The target is a DUF5655 domain-containing protein from an unclassified member of the Candidatus Bathyarchaeota, an archaeal lineage; the sequence here may be only one domain of it. The binder is a 64-residue minibinder that docks through two helices and the loop between them.

Target sequence: MRERLESLLERYSDIIASVEEFSLVERPGVAVLRLKLNLRDASTLYIREIWVRGRLEAYSYYRIVEGEVSEGWNNARHHPDIRTFPHHKHVGGRVEPLETPSLEAFLEAVRRALEDQAGEVRDRS

Starting binder sequence: MSPERRKLYDFLEEAWDAAQEQGFPDEDVYFLLRLVAKVEKGNINLTDEERERLSRVVAEIRAN

The two are predicted to dock like this:
Amino acid sequence: MRERLESLLERYSDIIASVEEFSLVERPGVAVLRLKLNLRDASTLYIREIWVRGRLEAYSYYRIVEGEVSEGWNNARHHPDIRTFPHHKHVGGRVEPLETPSLEAFLEAVRRALEDQAGEVRDRS
Amino acid sequence: MSPERRKLYDFLEEAWDAAQEQGFPDEDVYFLLRLVAKVEKGNINLTDEERERLSRVVAEIRAN
Repeated sequence: MRERLESLLERYSDIIASVEEFSLVERPGVAVLRLKLNLRDASTLYIREIWVRGRLEAYSYYRIVEGEVSEGWNNARHHPDIRTFPHHKHVGGRVEPLETPSLEAFLEAVRRALEDQAGEVRDRS
Repeated sequence: MSPERRKLYDFLEEAWDAAQEQGFPDEDVYFLLRLVAKVEKGNINLTDEERERLSRVVAEIRAN
């Protein structure tokens, strides 16, 4: 688990300004991750995972931009009509299907969002 | 982090965790997370509306 997380943090070091919190608590058959990342655009990621016997049982991945939730992924069982139930994401007040519910996919989506923002700034200057 | 800010942060984060574990609606989870973020950035002054809503959500957490 720790080696996976350290590898992910290195892979995404281009967008990460600092690791504000890294808490991994492991017991037989259970791992609980809390990860908080300050990004170079001044947004913050709040990451939680619960692993049971090597399977991701529960997760929440949130990006906070200027005090507001910009995007959130989780598997809380609130949206039974979504094709990927219980997996879903919140974008712009909408609930959308989430095909690849993983921390790696979330970090990649965040990287793409930051790249799009950089493209917009260059176009406007 | 000041002792007052640390105490409020820990309380809010625990409420946020409990709301997620108990399956609260996403709107409540998001509200709690916004408060967590606000306090982490150094603003421990909740508005009256925020205090009232927080009180309701916490009461529901404790009732379950």

The site is mostly a strand surface with mixed chemistry. Its charged part holds E21, R34, K36 and R48; its aromatic and aliphatic part holds Y46, Y62, I64 and V69; and its histidine-rich edge includes H78, H79, H88 and H90. The starting binder lays helix 1 over the charged part, with D17 bridging to R48 and W16 against Y46, R48 and Y62. Helix 2 places Y30 and L33 on the aromatic and aliphatic part, while the loop and D26 meet the histidines. These structures are models, and every verdict on binding below comes from a computed prediction about the interface, not from an experiment.

## D17E/E40D

Both mutations keep the negative charge and change only side-chain length. In helix 1, D17 forms a salt bridge with the target's R48. In helix 2, E40 pairs with K36 and hydrogen-bonds to Y46, though it sits near the target's acidic E20.

The pair is predicted to improve binding, and it becomes the incumbent. E17 now bridges both R34 and R48, while D40 keeps its links to K36 and Y46. The longer acid's reach to a second arginine may help, but the two mutations were not separated.

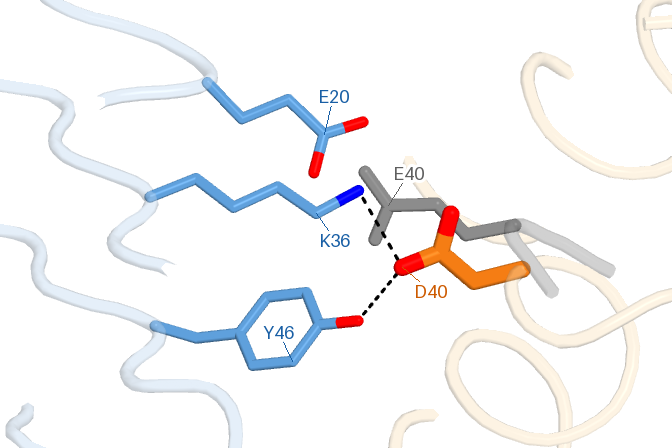
Close-up of E40D with target residues E20, K36 and Y46; the old side chain is gray, the new one orange and the target blue. Here and below, any dashes link polar atoms that lie close in one sampled model; the text follows the consensus of the predictions, so the two can differ.

## E17P/G23V

E17 sits within helix 1 and bridges R34 and R48. G23, in the loop, uses its backbone to hydrogen-bond to the target's H78.

Predicted affinity decreases sharply, so the incumbent stays. The model no longer settles on a trustworthy placement, which leaves no new contacts to read. Proline removes the acid and fits poorly inside a helix, a likely part of the problem; the share due to G23V is unknown.

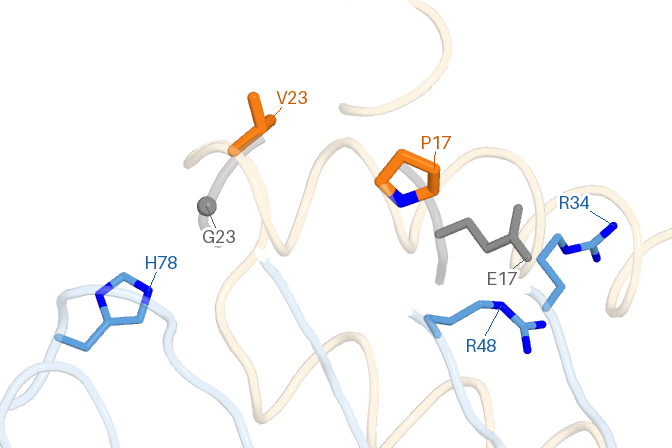
Close-up of E17P and G23V, laid onto the earlier design's pose, with target residues R34, R48 and H78.

## Q20N/D26E

Q20, near the end of helix 1, hydrogen-bonds to S60. D26, at the start of helix 2, hydrogen-bonds to H79 and H90 and also rests against H90. One mutation shortens an amide side chain; the other lengthens an acid.

This variant is disfavored by the calculation and is not carried forward. Its placement is too uncertain to show what replaces those contacts. Polarity is preserved at both positions, so side-chain length may matter, but the pair cannot say where.

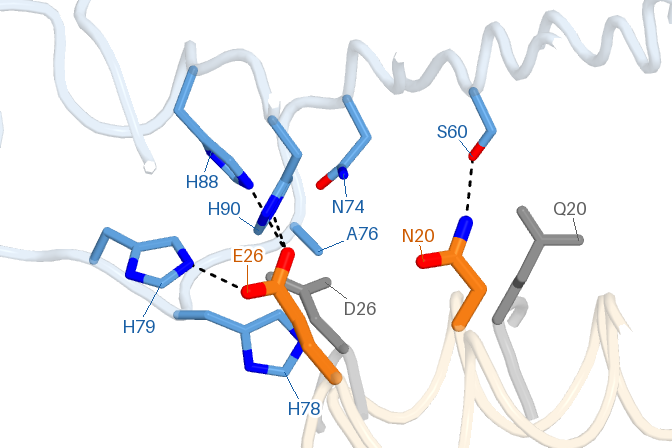
Close-up of D26E and Q20N with target residues S60, N74, A76, H78, H79, H88 and H90.

## W16Q

W16 lies in the middle of helix 1, its broad aromatic ring covering Y46, R48 and Y62. Glutamine is smaller and polar.

The mutation is predicted to impair binding, and the incumbent is unchanged. Q16 gains a hydrogen bond to R48 but makes none of the tryptophan's packing contacts. Nearby, Q20 switches its hydrogen bond from S60 to Y62, and A37 loses contact with I64. One polar link probably does not repay the lost aromatic surface.

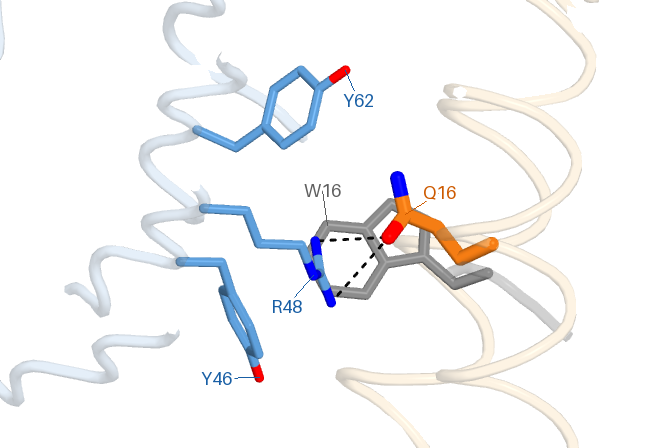
Close-up of W16Q with target residues Y46, R48 and Y62.

## V29T/K41T

Both positions are in helix 2. V29 packs against the target's Y62, while K41 only grazes A42 and T44.

Binding is predicted to diminish by a wide margin, and the incumbent remains. No reliable pose emerges. Threonine puts a polar group where V29 offered a purely hydrophobic surface to Y62, which may hurt, but K41T changed at the same time.

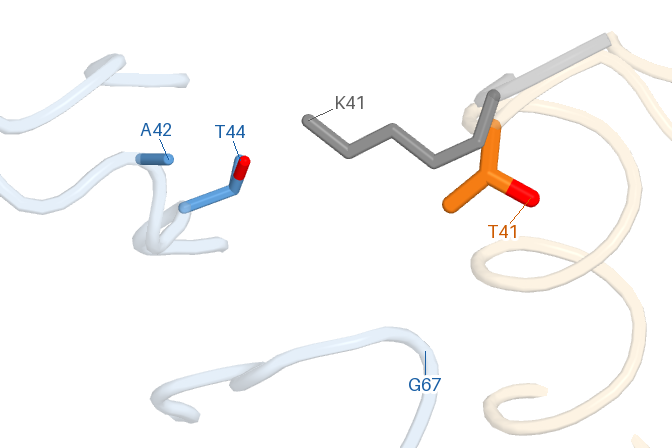
Close-up of K41T with target residues A42, T44 and G67.

## V29A/R34N

V29 changes again, this time to a smaller hydrophobic residue. The binder's own R34, also in helix 2, makes only slight contact with the target's G67, E68 and V69; asparagine removes its positive charge.

The calculation strongly disfavors this variant, so neither mutation is kept. The predicted placement is again unreliable. Less bulk facing Y62 and a lost positive charge near E68 are both plausible causes, and the pair does not separate them.

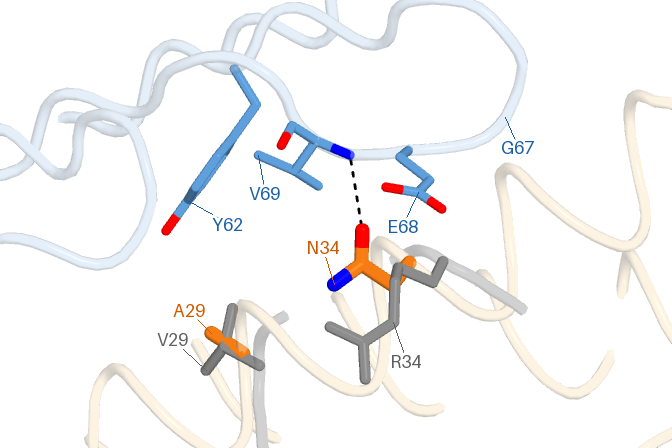
Close-up of R34N and V29A with target residues Y62, G67, E68 and V69.

## Y30H

Y30 is a central helix 2 residue, packed against Y62, V69 and H90. Histidine is smaller but still aromatic, and it is more polar.

Predicted affinity increases by a large step, and Y30H joins the incumbent. H30 keeps all three packing contacts and adds a hydrogen bond to Y62, while W16 loses its contact with Y62. A ring that can both pack and hydrogen-bond seems well suited to this mixed patch.

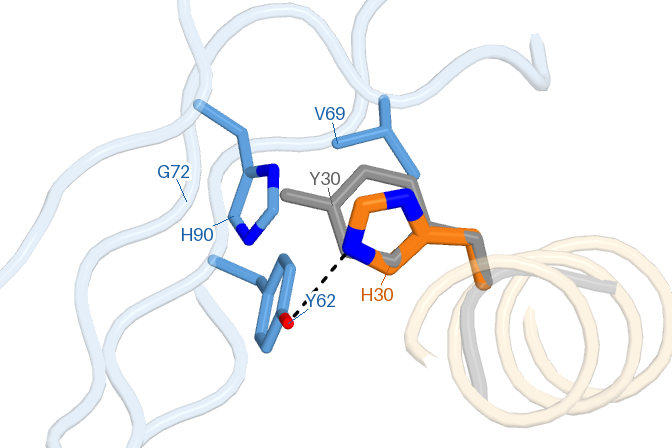
Close-up of Y30H with target residues Y62, V69, G72 and H90.

## E13K/E21D

In helix 1, E13 forms a salt bridge with the target's R48. The binder's E21, at the far end of the same helix, has no steady contact with the target. One mutation reverses a charge; the other shortens an acid.

Together they are predicted to boost binding, and both enter the incumbent. K13 now bridges the target's E21, while the binder's D21 takes up a salt bridge with R48. W16 trades its contact with R48 for one with Y62, and E17 adds packing against R34. Better charge pairing is the likely gain, though credit cannot be divided.

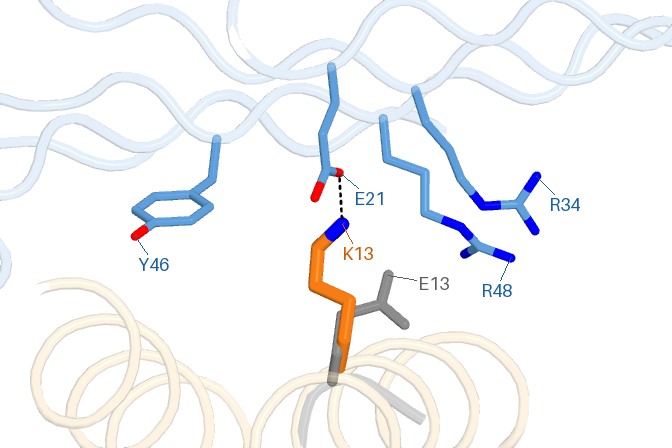
Close-up of E13K with target residues E21, R34, Y46 and R48.

## E17I/L33Y

E17 bridges R34 and R48 and packs against both. In helix 2, L33 fills a hydrophobic spot against Y46, Y62 and I64.

The result is a steep drop in predicted affinity, and the incumbent holds. With no dependable pose, the new contacts are unknown. Isoleucine cannot pair with the arginines, and tyrosine brings a larger, polar-tipped ring to the leucine's place; either or both could be at fault.

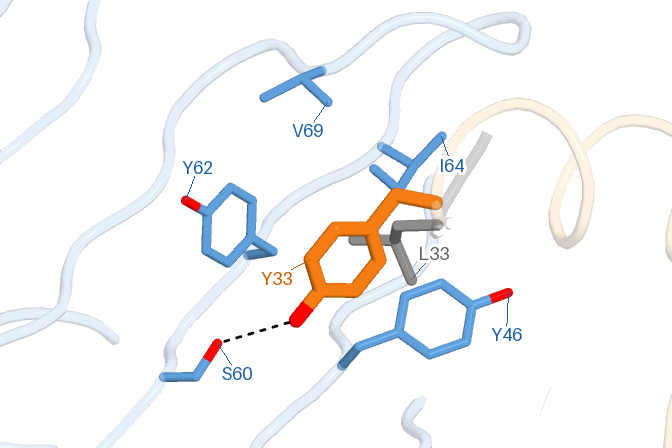
Close-up of L33Y with target residues Y46, S60, Y62, I64 and V69.

## K13L/W16L

K13 holds its salt bridge to the target's E21, and W16 packs on Y62. Leucine replaces both, removing a charge at one position and an aromatic ring at the other.

The variant is predicted to diminish binding and is set aside. L13 rests on R34, but L16 finds no steady partner. V29 gains Y62 and L33 gains V69, while L33 loses I64 and H30 loses its hydrogen bond to Y62. The missing charge pair and aromatic surface may both contribute.

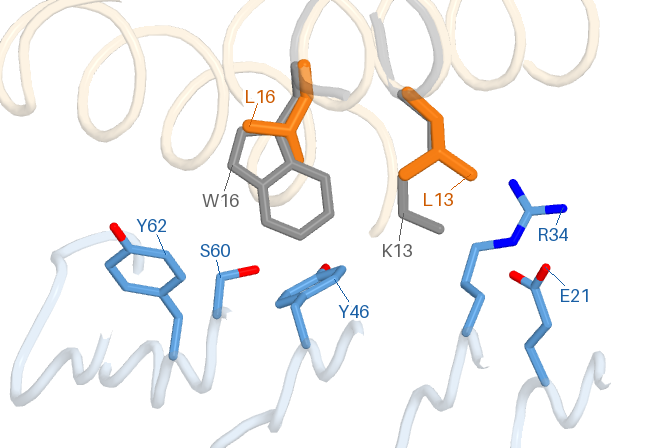
Close-up of K13L and W16L with target residues E21, R34, Y46, S60 and Y62.

## D26S

D26 hydrogen-bonds to H79 and H90 and packs against H90. Serine is shorter and uncharged but still polar.

Predicted affinity is essentially unchanged, and the incumbent keeps D26. S26 retains only the hydrogen bond to H90. That polar link may be enough to offset the losses.

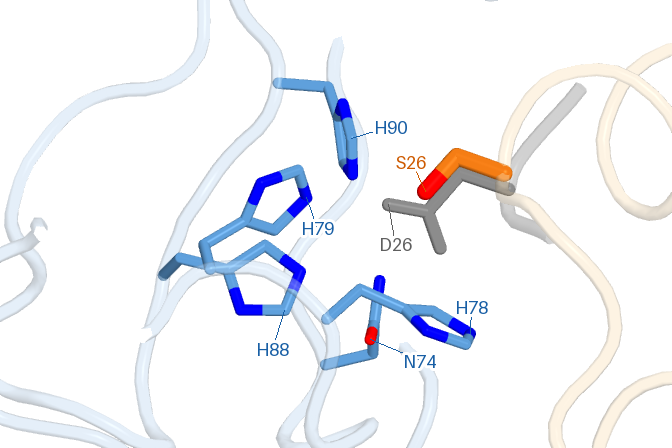
Close-up of D26S with target residues N74, H78, H79, H88 and H90.

## D21E/L33M

This variant restores the longer acid at binder position 21, where D21 bridges R48. It also exchanges L33, which packs on Y46, Y62 and I64, for the more flexible methionine.

It is disfavored by the calculation, and neither mutation is adopted. Yet E21 keeps the salt bridge and adds packing on R48, while M33 keeps every leucine contact and adds V69. The contacts do not explain the decline.

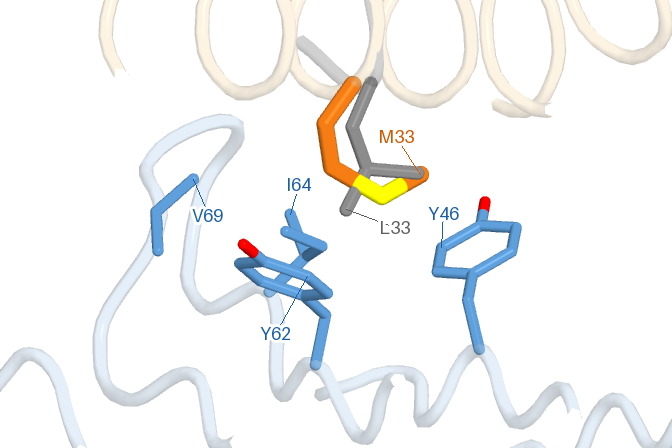
Close-up of L33M with target residues Y46, Y62, I64 and V69.

## E17L

Here position 17 changes alone. E17 packs on R34 and R48 and forms salt bridges with both; leucine can offer only hydrophobic contact.

The mutation is predicted to impair binding, so E17 stays. L17 still packs against both arginines, and Q20 gains contact with R48, but the salt bridges are gone. Contact without a matching negative charge appears insufficient here.

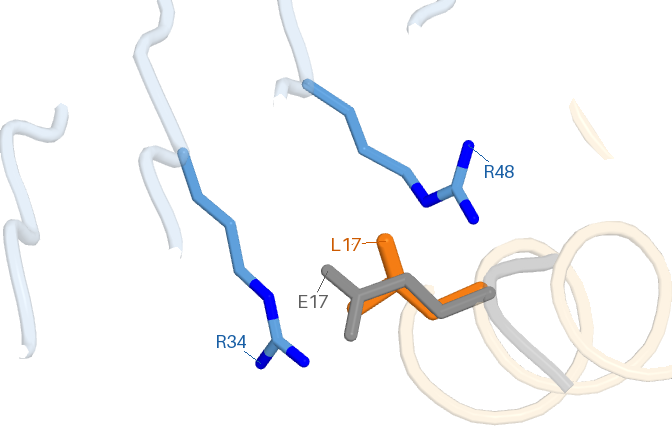
Close-up of E17L with target residues R34 and R48.

## P25I/D26I

P25, in the loop, just brushes H78. Its neighbor D26 hydrogen-bonds to H79 and H90 and packs on H90. Both become isoleucine.

Predicted affinity decreases, and the incumbent is retained. I25 still brushes H78, and I26 still packs on H90, but both hydrogen bonds from position 26 vanish. Losing all polar contact with the histidines is a reasonable suspect, though P25I may contribute.

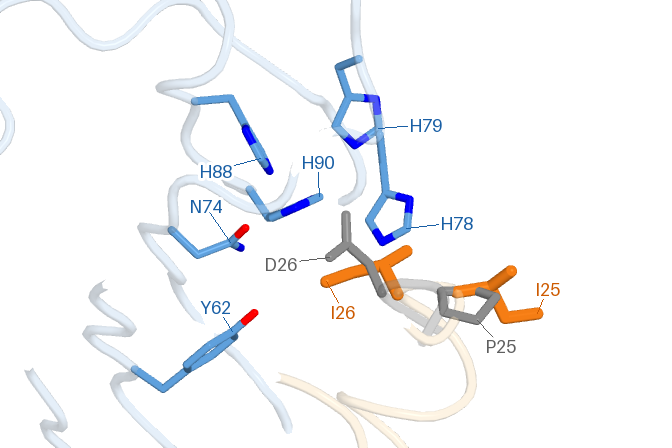
Close-up of D26I and P25I with target residues Y62, N74, H78, H79, H88 and H90.

## F24L/P25K

F24 meets H78 through a backbone hydrogen bond, and P25 touches the same histidine lightly. The mutations change a large aromatic side chain and a rigid loop residue.

The calculation sees no real difference, and the incumbent remains as it was. L24 keeps the backbone hydrogen bond, and K25 keeps the light touch. Preserving those contacts probably accounts for the level result.

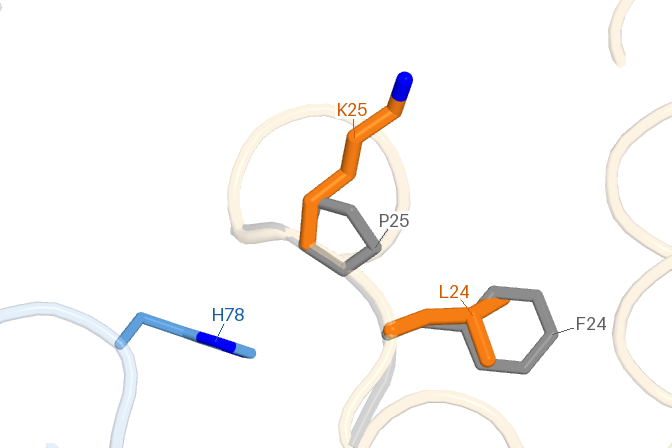
Close-up of F24L and P25K with target residue H78.

## V36P

V36 lies in helix 2 and packs on Y46, close to where D40 hydrogen-bonds to the same tyrosine.

Proline at this position is predicted to diminish binding, and V36 is kept. P36 merely grazes Y46, and D40 loses its hydrogen bond there. Y9 gains packing on K36 and A37 gains packing on Y46, without making up the difference. Proline's poor fit within a helix may be disturbing this stretch.

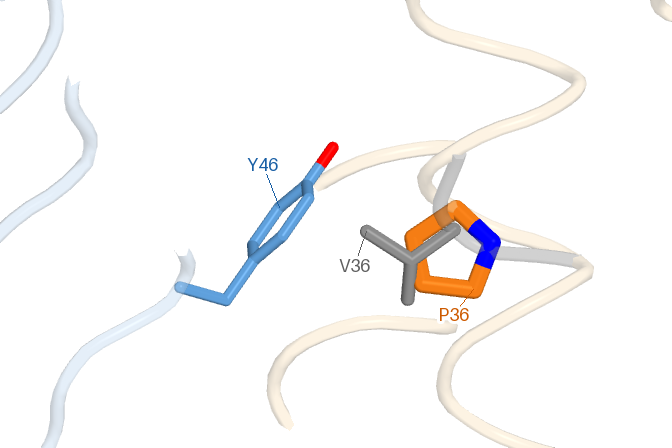
Close-up of V36P with target residue Y46.

## The overall best

The best design is the incumbent carrying D17E, E40D, Y30H, E13K and E21D. Its predicted affinity is far higher than that of the starting binder.

Final binder sequence: MSPERRKLYDFLKEAWEAAQDQGFPDEDVHFLLRLVAKVDKGNINLTDEERERLSRVVAEIRAN

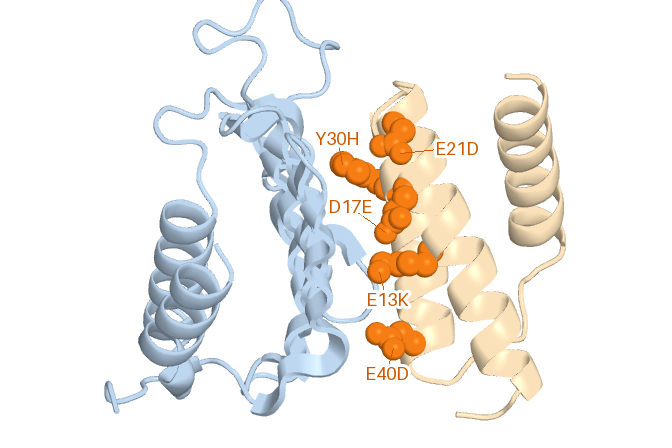
The whole final complex, with the target pale blue, the binder pale orange and the side chains that differ from the start shown as orange spheres.

## What this target wants from a binder

On helix 1, the predictions favor charges that mirror the target's. An acid at position 17 answers R34 and R48, and the leucine variant shows that packing alone does not replace it. Lysine at 13 facing the target's E21, with aspartate at 21 facing R48, is favored as a pair. Position 16 favors tryptophan: glutamine alone does worse, and leucine fares poorly alongside K13L.

On helix 2, position 30 favors an aromatic ring with polar character, and histidine gives the clearest single gain. Leucine at 33 and valine at 29 look worth keeping against the tyrosine-rich surface, though their replacements were tested only in pairs. V36 supports the contact with Y46, and D40 adds polar links to K36 and Y46.

Around the histidines, position 26 appears to need a polar side chain that fits: serine is tolerated, while glutamate and isoleucine appear only in weaker pairs. Positions 24 and 25 tolerate the F24L/P25K change, which preserves the backbone link to H78. The predictions advise against proline within the helices, most clearly at 36, and against giving up charge pairs for purely hydrophobic contact.